A leucine lies on a helical face of the archaeal large ribosomal subunit protein uL29, with arginines and glutamates around it. The starting antibody Fv covers this patch with aromatic side chains from its heavy-chain loops. Every structure and binding outcome here is computed, and none is measured.

Target sequence: MSLLKANEIRRMTPEERERKLKELRDELMHERGVAAMGGAPVSPGRFRSLRTEIARILTVMAEEED

Starting Fv: VH: QVQLQQSGPRLVRPSQTLSLTCAISGDSISMSFHFWSWIRQSPSRGLEWLGRTLPFFPGFNDYAVSVKSRITVNPDTSRNQFTLQLNSVTPEDTALYYCARTNGFGYSPDFHYWGQGTLVTVSS VL: QSALTQPASVSGSPGQSITISCTGTSSDIGRSNYVSWYQQHPDKAPKVLLYDVSKRPSGVSSRFSGSKSGNTASLTISGLQAEDQADYHCSSPAGFRTIVFGGGTKLTVL

A model of the two together, with the target as the first chain:
Amino acid sequence: MSLLKANEIRRMTPEERERKLKELRDELMHERGVAAMGGAPVSPGRFRSLRTEIARILTVMAEEED
Amino acid sequence: QVQLQQSGPRLVRPSQTLSLTCAISGDSISMSFHFWSWIRQSPSRGLEWLGRTLPFFPGFNDYAVSVKSRITVNPDTSRNQFTLQLNSVTPEDTALYYCARTNGFGYSPDFHYWGQGTLVTVSS
Amino acid sequence: QSALTQPASVSGSPGQSITISCTGTSSDIGRSNYVSWYQQHPDKAPKVLLYDVSKRPSGVSSRFSGSKSGNTASLTISGLQAEDQADYHCSSPAGFRTIVFGGGTKLTVL
Repeated sequence: MSLLKANEIRRMTPEERERKLKELRDELMHERGVAAMGGAPVSPGRFRSLRTEIARILTVMAEEED
Repeated sequence: QVQLQQSGPRLVRPSQTLSLTCAISGDSISMSFHFWSWIRQSPSRGLEWLGRTLPFFPGFNDYAVSVKSRITVNPDTSRNQFTLQLNSVTPEDTALYYCARTNGFGYSPDFHYWGQGTLVTVSS
Repeated sequence: QSALTQPASVSGSPGQSITISCTGTSSDIGRSNYVSWYQQHPDKAPKVLLYDVSKRPSGVSSRFSGSKSGNTASLTISGLQAEDQADYHCSSPAGFRTIVFGGGTKLTVL
């Protein structure tokens, strides 16, 4: 994966992980909101990338405590 | 405004499956990034978190160890609701059941929204 | 997995300050800053008072404050009022994929 890697996430502080998670969530919600309002279609590749990165952050948070 | 409305039977026989539904208004279970939980309350055990689902990411379901072998929490995105199924109930499963949603972006148990509660009695 | 320990009851007089403790272990309270507190009046659903140790939702009085040290979180209610008479519950992740609650504390305002 060329996306944000698990080792990079493990180097983040808890605050950085939460900020990144919010950022990715907001982008995902924006993409779905634009498509629902008749804007550009959701890009399948962009959607998968956002989902993958969010899932990695959640997994690292559950495995590592700060 | 987010509201959670519960429904389901109030009397269940031992060995049967307890099934409850939580209908959501003011939010979309498929479009929002929140954990949706079931929590129960009894005089002997107090509040007890049972499990949750993150419908946005299938496979991010978590269940309390005490009920893990018997519980399923399922989203129903077409009806904007989620369900609790608890198999093989006994009288010890008698409790006031709540659905609840956290508000934050991660694992915080910040349950800002609660259903009205459903008292389920397990008895012959 | 272990229940968080709260005193079964506390009492205070109007105008006083009281503190309710919530003690866990390094696997829950001591692991993160995701402690929350709930107020519950009779026959009502719990209502969140504090989350992430000390954050107050909109509409919650500044008389409610929270702190954490080591494996113990605390809820402080200042300027105690009759309507504060209720049950109070704490909660924390226990390894993030599990959430645990305290046993609850009955607050009596005398």

Antibody residues carry H: or L: for the heavy or light chain and are numbered sequentially along each. Target residues have no prefix. The starting Fv is our first baseline.

The first design, H:F60P, replaces a CDR-H2 ring that rests against Ala55 and Leu58. The variant is predicted to be a far worse binder than the baseline. It has no reliable pose, but proline both removes the ring and constrains the backbone, and either could hurt.

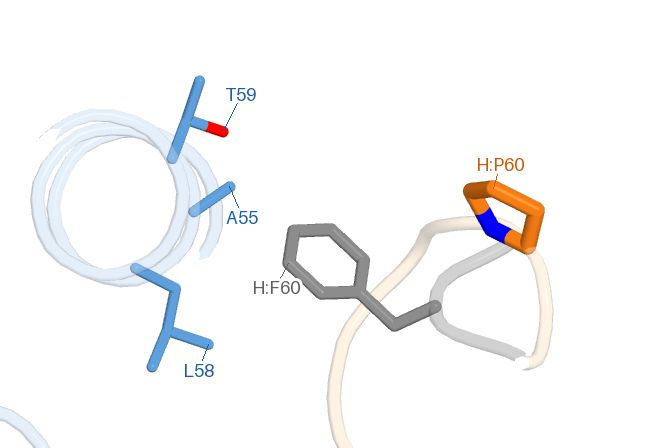
H:F60P laid onto the baseline pose, with the old side chain gray, the new one orange, and target Ala55, Leu58 and Thr59 blue. The close-ups each come from a single predicted structure, whose polar contacts are dashed; the text follows the consensus of the predictions, so the two can differ.

In CDR-L3, L:R97Y changes an arginine that lies against Ala62. Under this mutation, predicted affinity drops steeply. The complex cannot be placed with confidence; perhaps a rigid ring fits poorly where a flexible, charged chain sat.

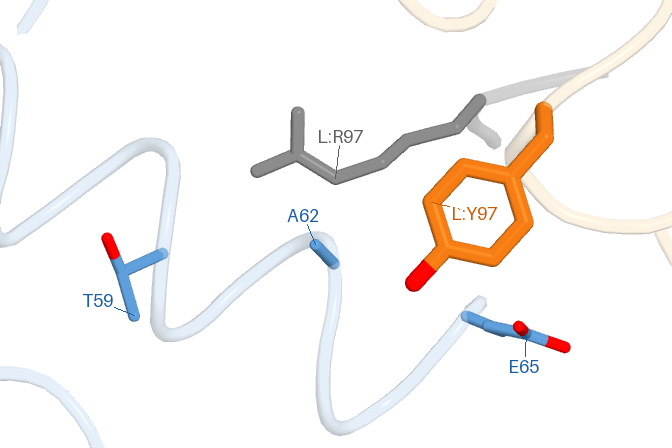
L:R97Y with target Thr59, Ala62 and Glu65.

L:R31Y replaces the CDR-L1 arginine that leans on Glu65 and forms a salt bridge with it. My read of the prediction: probably a loss in affinity. No dependable pose emerges, so poor accommodation of the large ring is only a guess.

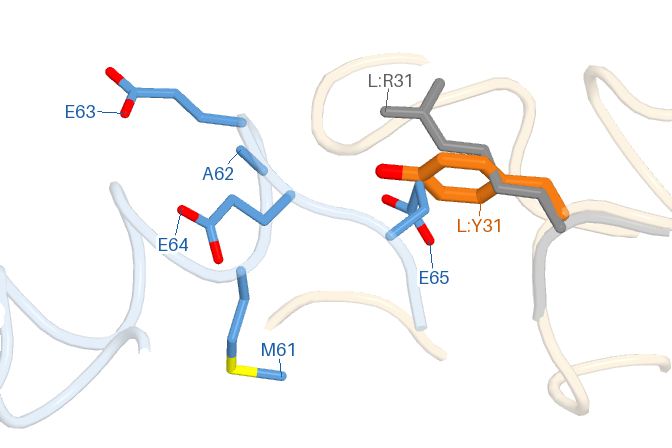
L:R31Y laid onto the baseline pose, beside target Met61 through Glu65.

L:R97G removes the side chain touching Ala62 altogether. For this design, modelled binding is lower. The pose is again uncertain, but with both tyrosine and glycine falling short, I suspect arginine's reach or charge suits this acidic end of the helix.

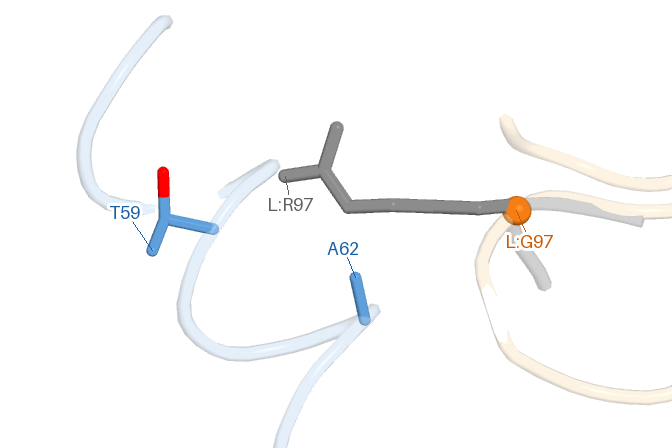
L:R97G laid onto the baseline pose, near target Thr59 and Ala62.

H:N103W puts tryptophan in CDR-H3, where asparagine only grazes Arg25. This variant is expected to be a worse binder than the baseline. Its placement is unresolved, though the indole may be too bulky for the loop.

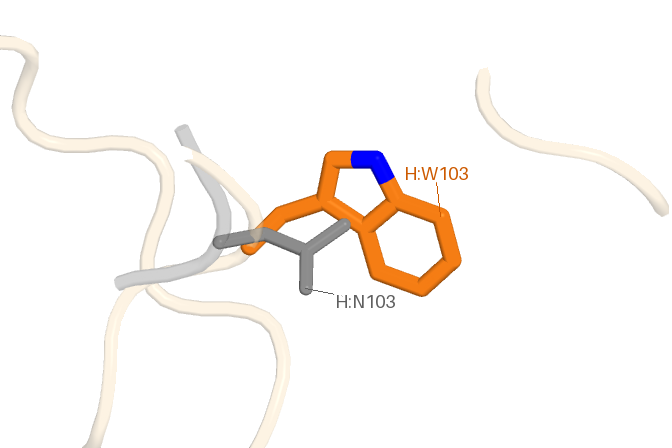
H:N103W laid onto the baseline pose, with no target residue close enough to draw.

L:R31H returns to the arginine paired with Glu65. Computed affinity hardly moves, and the baseline stays. Histidine makes no lasting target contact, and H:Phe33 slips off Arg25. The salt bridge thus looks dispensable, so its removal alone is unlikely to explain the tyrosine result.

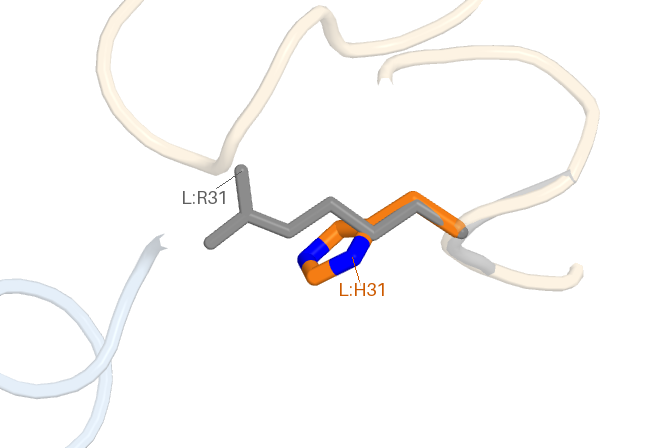
L:R31H with the old binder laid onto the new pose and no target residue near enough to draw.

H:Y107M exchanges a CDR-H3 tyrosine that sits against Leu58 and Met61 and hydrogen-bonds to the Leu58 backbone. I read the prediction as probably no real difference. Methionine just brushes Glu18, and L:Tyr34 loses its hydrogen bond to that residue. The contacts do not explain why this costs so little. Tyrosine stays.

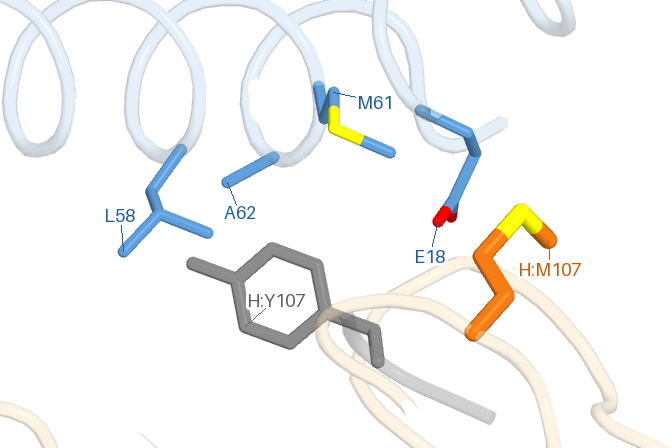
H:Y107M with target Glu18, Leu58, Met61 and Ala62.

H:G104D adds a carboxylate at a CDR-H3 glycine with no consistent target contact. Predicted binding is steady, and the mutation is not kept. H:Phe105 gains contact with Leu58, but the aspartate only skims Arg25, apparently without forming a useful charge pair.

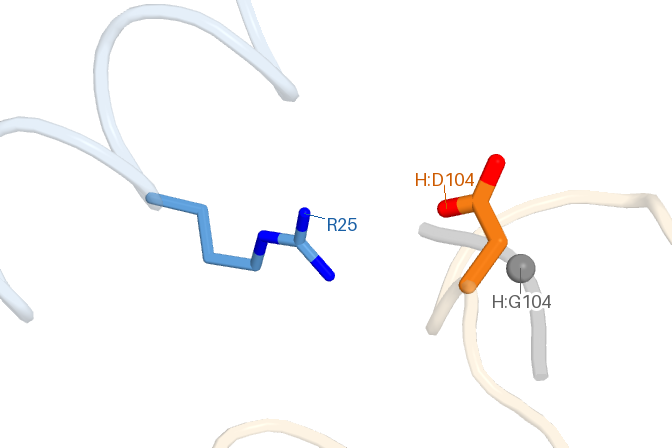
H:G104D beside target Arg25.

L:F96E replaces the CDR-L3 ring lying across Met61, Ala62 and Glu65. The variant is modelled as a worse binder than the baseline. There is no trustworthy pose, but giving up nonpolar surface and bringing negative charge near Glu65 are both plausible costs.

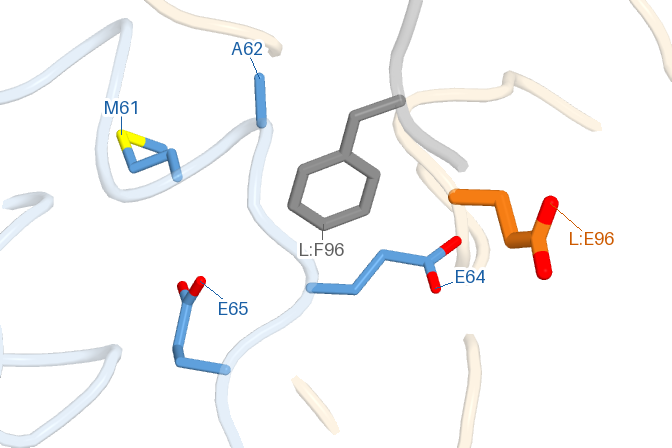
L:F96E with target Met61, Ala62, Glu64 and Glu65.

H:F60E revisits the ring over Ala55 and Leu58. Under this mutation, computed affinity falls sharply, and no convincing pose remains. Glutamate lacks proline's backbone constraint, so the common problem is probably the loss of hydrophobic cover.

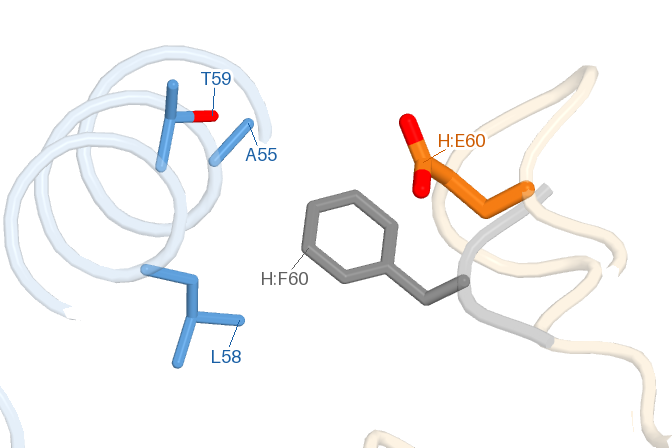
H:F60E with target Ala55, Leu58 and Thr59.

H:F57V shrinks a CDR-H2 residue that presses on Arg51 and Ile54. My read of this prediction: probably a large gain in affinity. Valine sits against Ala55, while in CDR-H1, H:Met31 reaches Phe47, H:His34 hydrogen-bonds to Arg25 and H:Phe35 meets Leu58. The smaller side chain seems to let the neighbouring loop settle onto the helices. This design becomes the baseline.

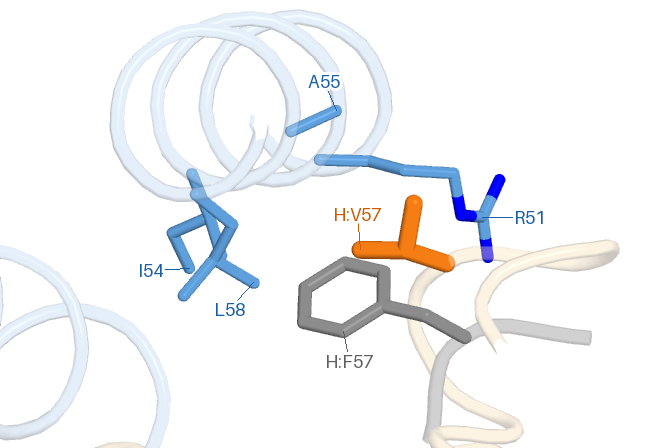
H:F57V with target Arg51, Ile54, Ala55 and Leu58.

On that background, H:F35I alters the CDR-H1 ring now touching Leu58. Predicted binding is far lower. Isoleucine holds no stable target contact, H:Phe33 loses both Leu58 and its backbone hydrogen bond to Arg25, and H:Phe56 leaves Leu50. The ring probably supports its neighbours as well as covering the leucine.

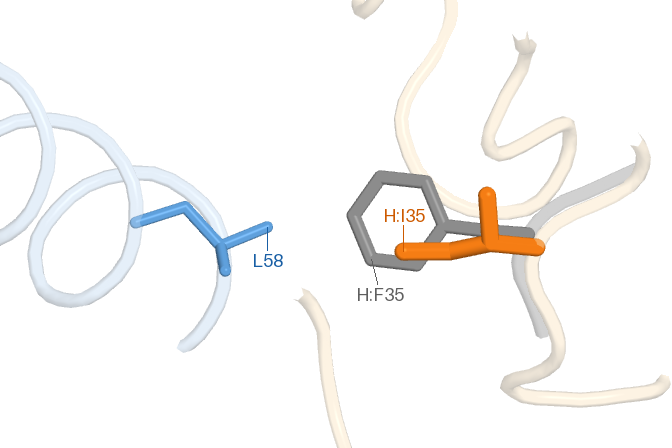
H:F35I beside target Leu58.

H:F56L changes a CDR-H2 ring that now nestles among Leu28, Phe47, Leu50, Arg51 and Ile54, with a backbone hydrogen bond to Arg51. This variant is predicted to be a much worse binder than the baseline. Leucine touches only Arg51. H:Phe33 and H:Phe35 come off Leu58, and the former loses its bond to Arg25, although H:Tyr107 gains packing and a hydrogen bond at Leu58. Leucine apparently cannot fill the hollow that seats the heavy chain.

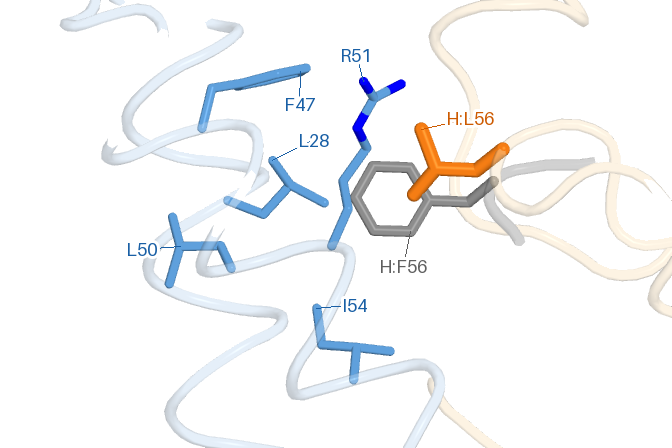
H:F56L among target Leu28, Phe47, Leu50, Arg51 and Ile54.

L:S32Y enlarges a CDR-L1 serine that has no regular contact with the target. Modelled affinity moves upward. Tyrosine lies along Glu65 and hydrogen-bonds to it, probably spanning a gap that serine could not. Elsewhere, Arg25 trades its hydrogen bond with H:His34 for one with the H:Gly104 backbone, and L:Arg97 leaves Ala62. The mutation joins H:F57V in the baseline.

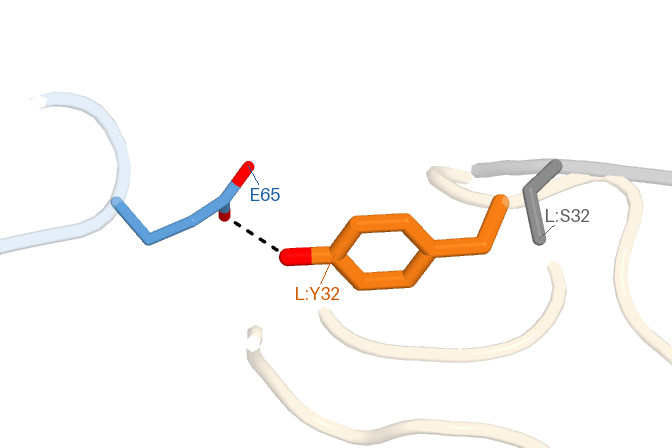
L:S32Y beside target Glu65.

L:R31K swaps the arginine bridging to Glu65 for lysine. I take the prediction to mean probably no real difference, and arginine stays. Lysine keeps the salt bridge, though the earlier histidine design suggests that the position need not have one.

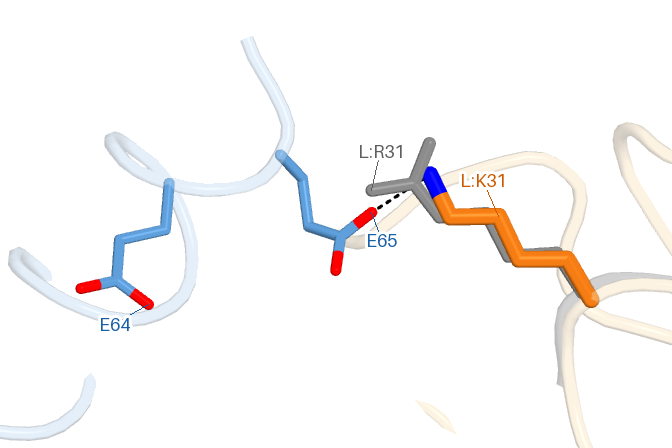
L:R31K with target Glu64 and Glu65.

H:H34Y replaces the CDR-H1 histidine, by now only in glancing contact with Arg25. For this design, predicted binding is higher. Tyrosine rests against the arginine, and its larger ring likely offers a better surface for that long, cationic side chain. The mutation is carried into the baseline.

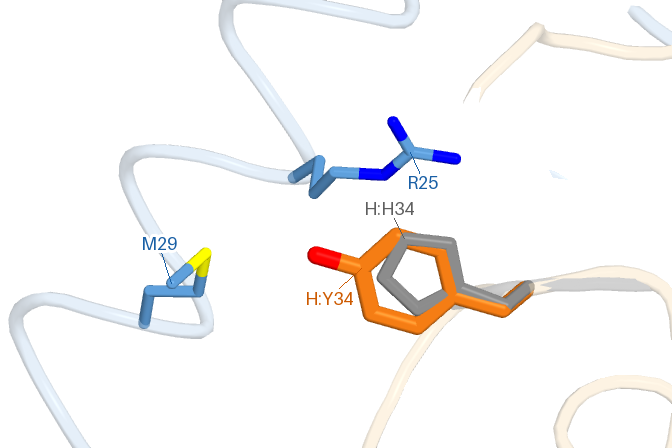
H:H34Y with target Arg25 and Met29.

Next door, H:F33L changes a ring that touches Leu21, Arg25, Ile54 and Leu58, with a backbone hydrogen bond to Arg25. The variant is computed to be a worse binder than the baseline. Leucine keeps that bond and its contacts with Arg25 and Ile54 but misses Leu21 and Leu58, presumably because it is too small to span the helices as fully.

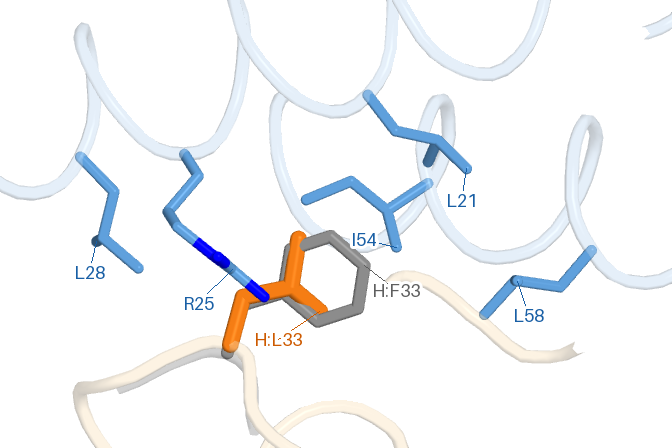
H:F33L among target Leu21, Arg25, Leu28, Ile54 and Leu58.

The best design of the series combines H:F57V, L:S32Y and H:H34Y. It is predicted to bind far better than the starting Fv, and its interface is modelled with confidence.

Final Fv: VH: QVQLQQSGPRLVRPSQTLSLTCAISGDSISMSFYFWSWIRQSPSRGLEWLGRTLPFVPGFNDYAVSVKSRITVNPDTSRNQFTLQLNSVTPEDTALYYCARTNGFGYSPDFHYWGQGTLVTVSS VL: QSALTQPASVSGSPGQSITISCTGTSSDIGRYNYVSWYQQHPDKAPKVLLYDVSKRPSGVSSRFSGSKSGNTASLTISGLQAEDQADYHCSSPAGFRTIVFGGGTKLTVL

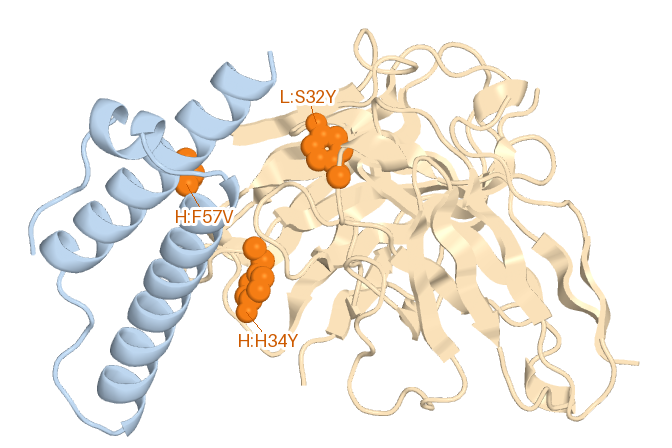
The whole final complex, with the target pale blue, the binder pale orange, and H:Tyr34, H:Val57 and L:Tyr32 as orange spheres.

Against this target, the predictions favor aromatic cover over the nonpolar face of the helices. H:Phe56 fills the hollow by Phe47 and Leu50, H:Phe33 stretches from Leu21 to Leu58, H:Phe35 and H:Phe60 close around Leu58, and L:Phe96 continues over Met61 and Ala62. Bulk does not help everywhere, since H:57, facing Ala55, does far better as valine than as phenylalanine.

At the charged margins, the predictions favor tyrosine at H:34 against Arg25 and at L:32 against Glu65. Arg25 also meets H:Phe105 and hydrogen-bonds to the backbone of CDR-H1 and CDR-H3. Arginine is the best of the residues tried at L:97, whereas L:31 tolerates lysine or histidine, H:107 methionine and H:104 aspartate, each in the background tested. The changes to avoid are aliphatic replacements for the rings at H:33, H:35 and H:56, glutamate at H:60 or L:96, proline at H:60, and large rings at H:103, L:31 or L:97.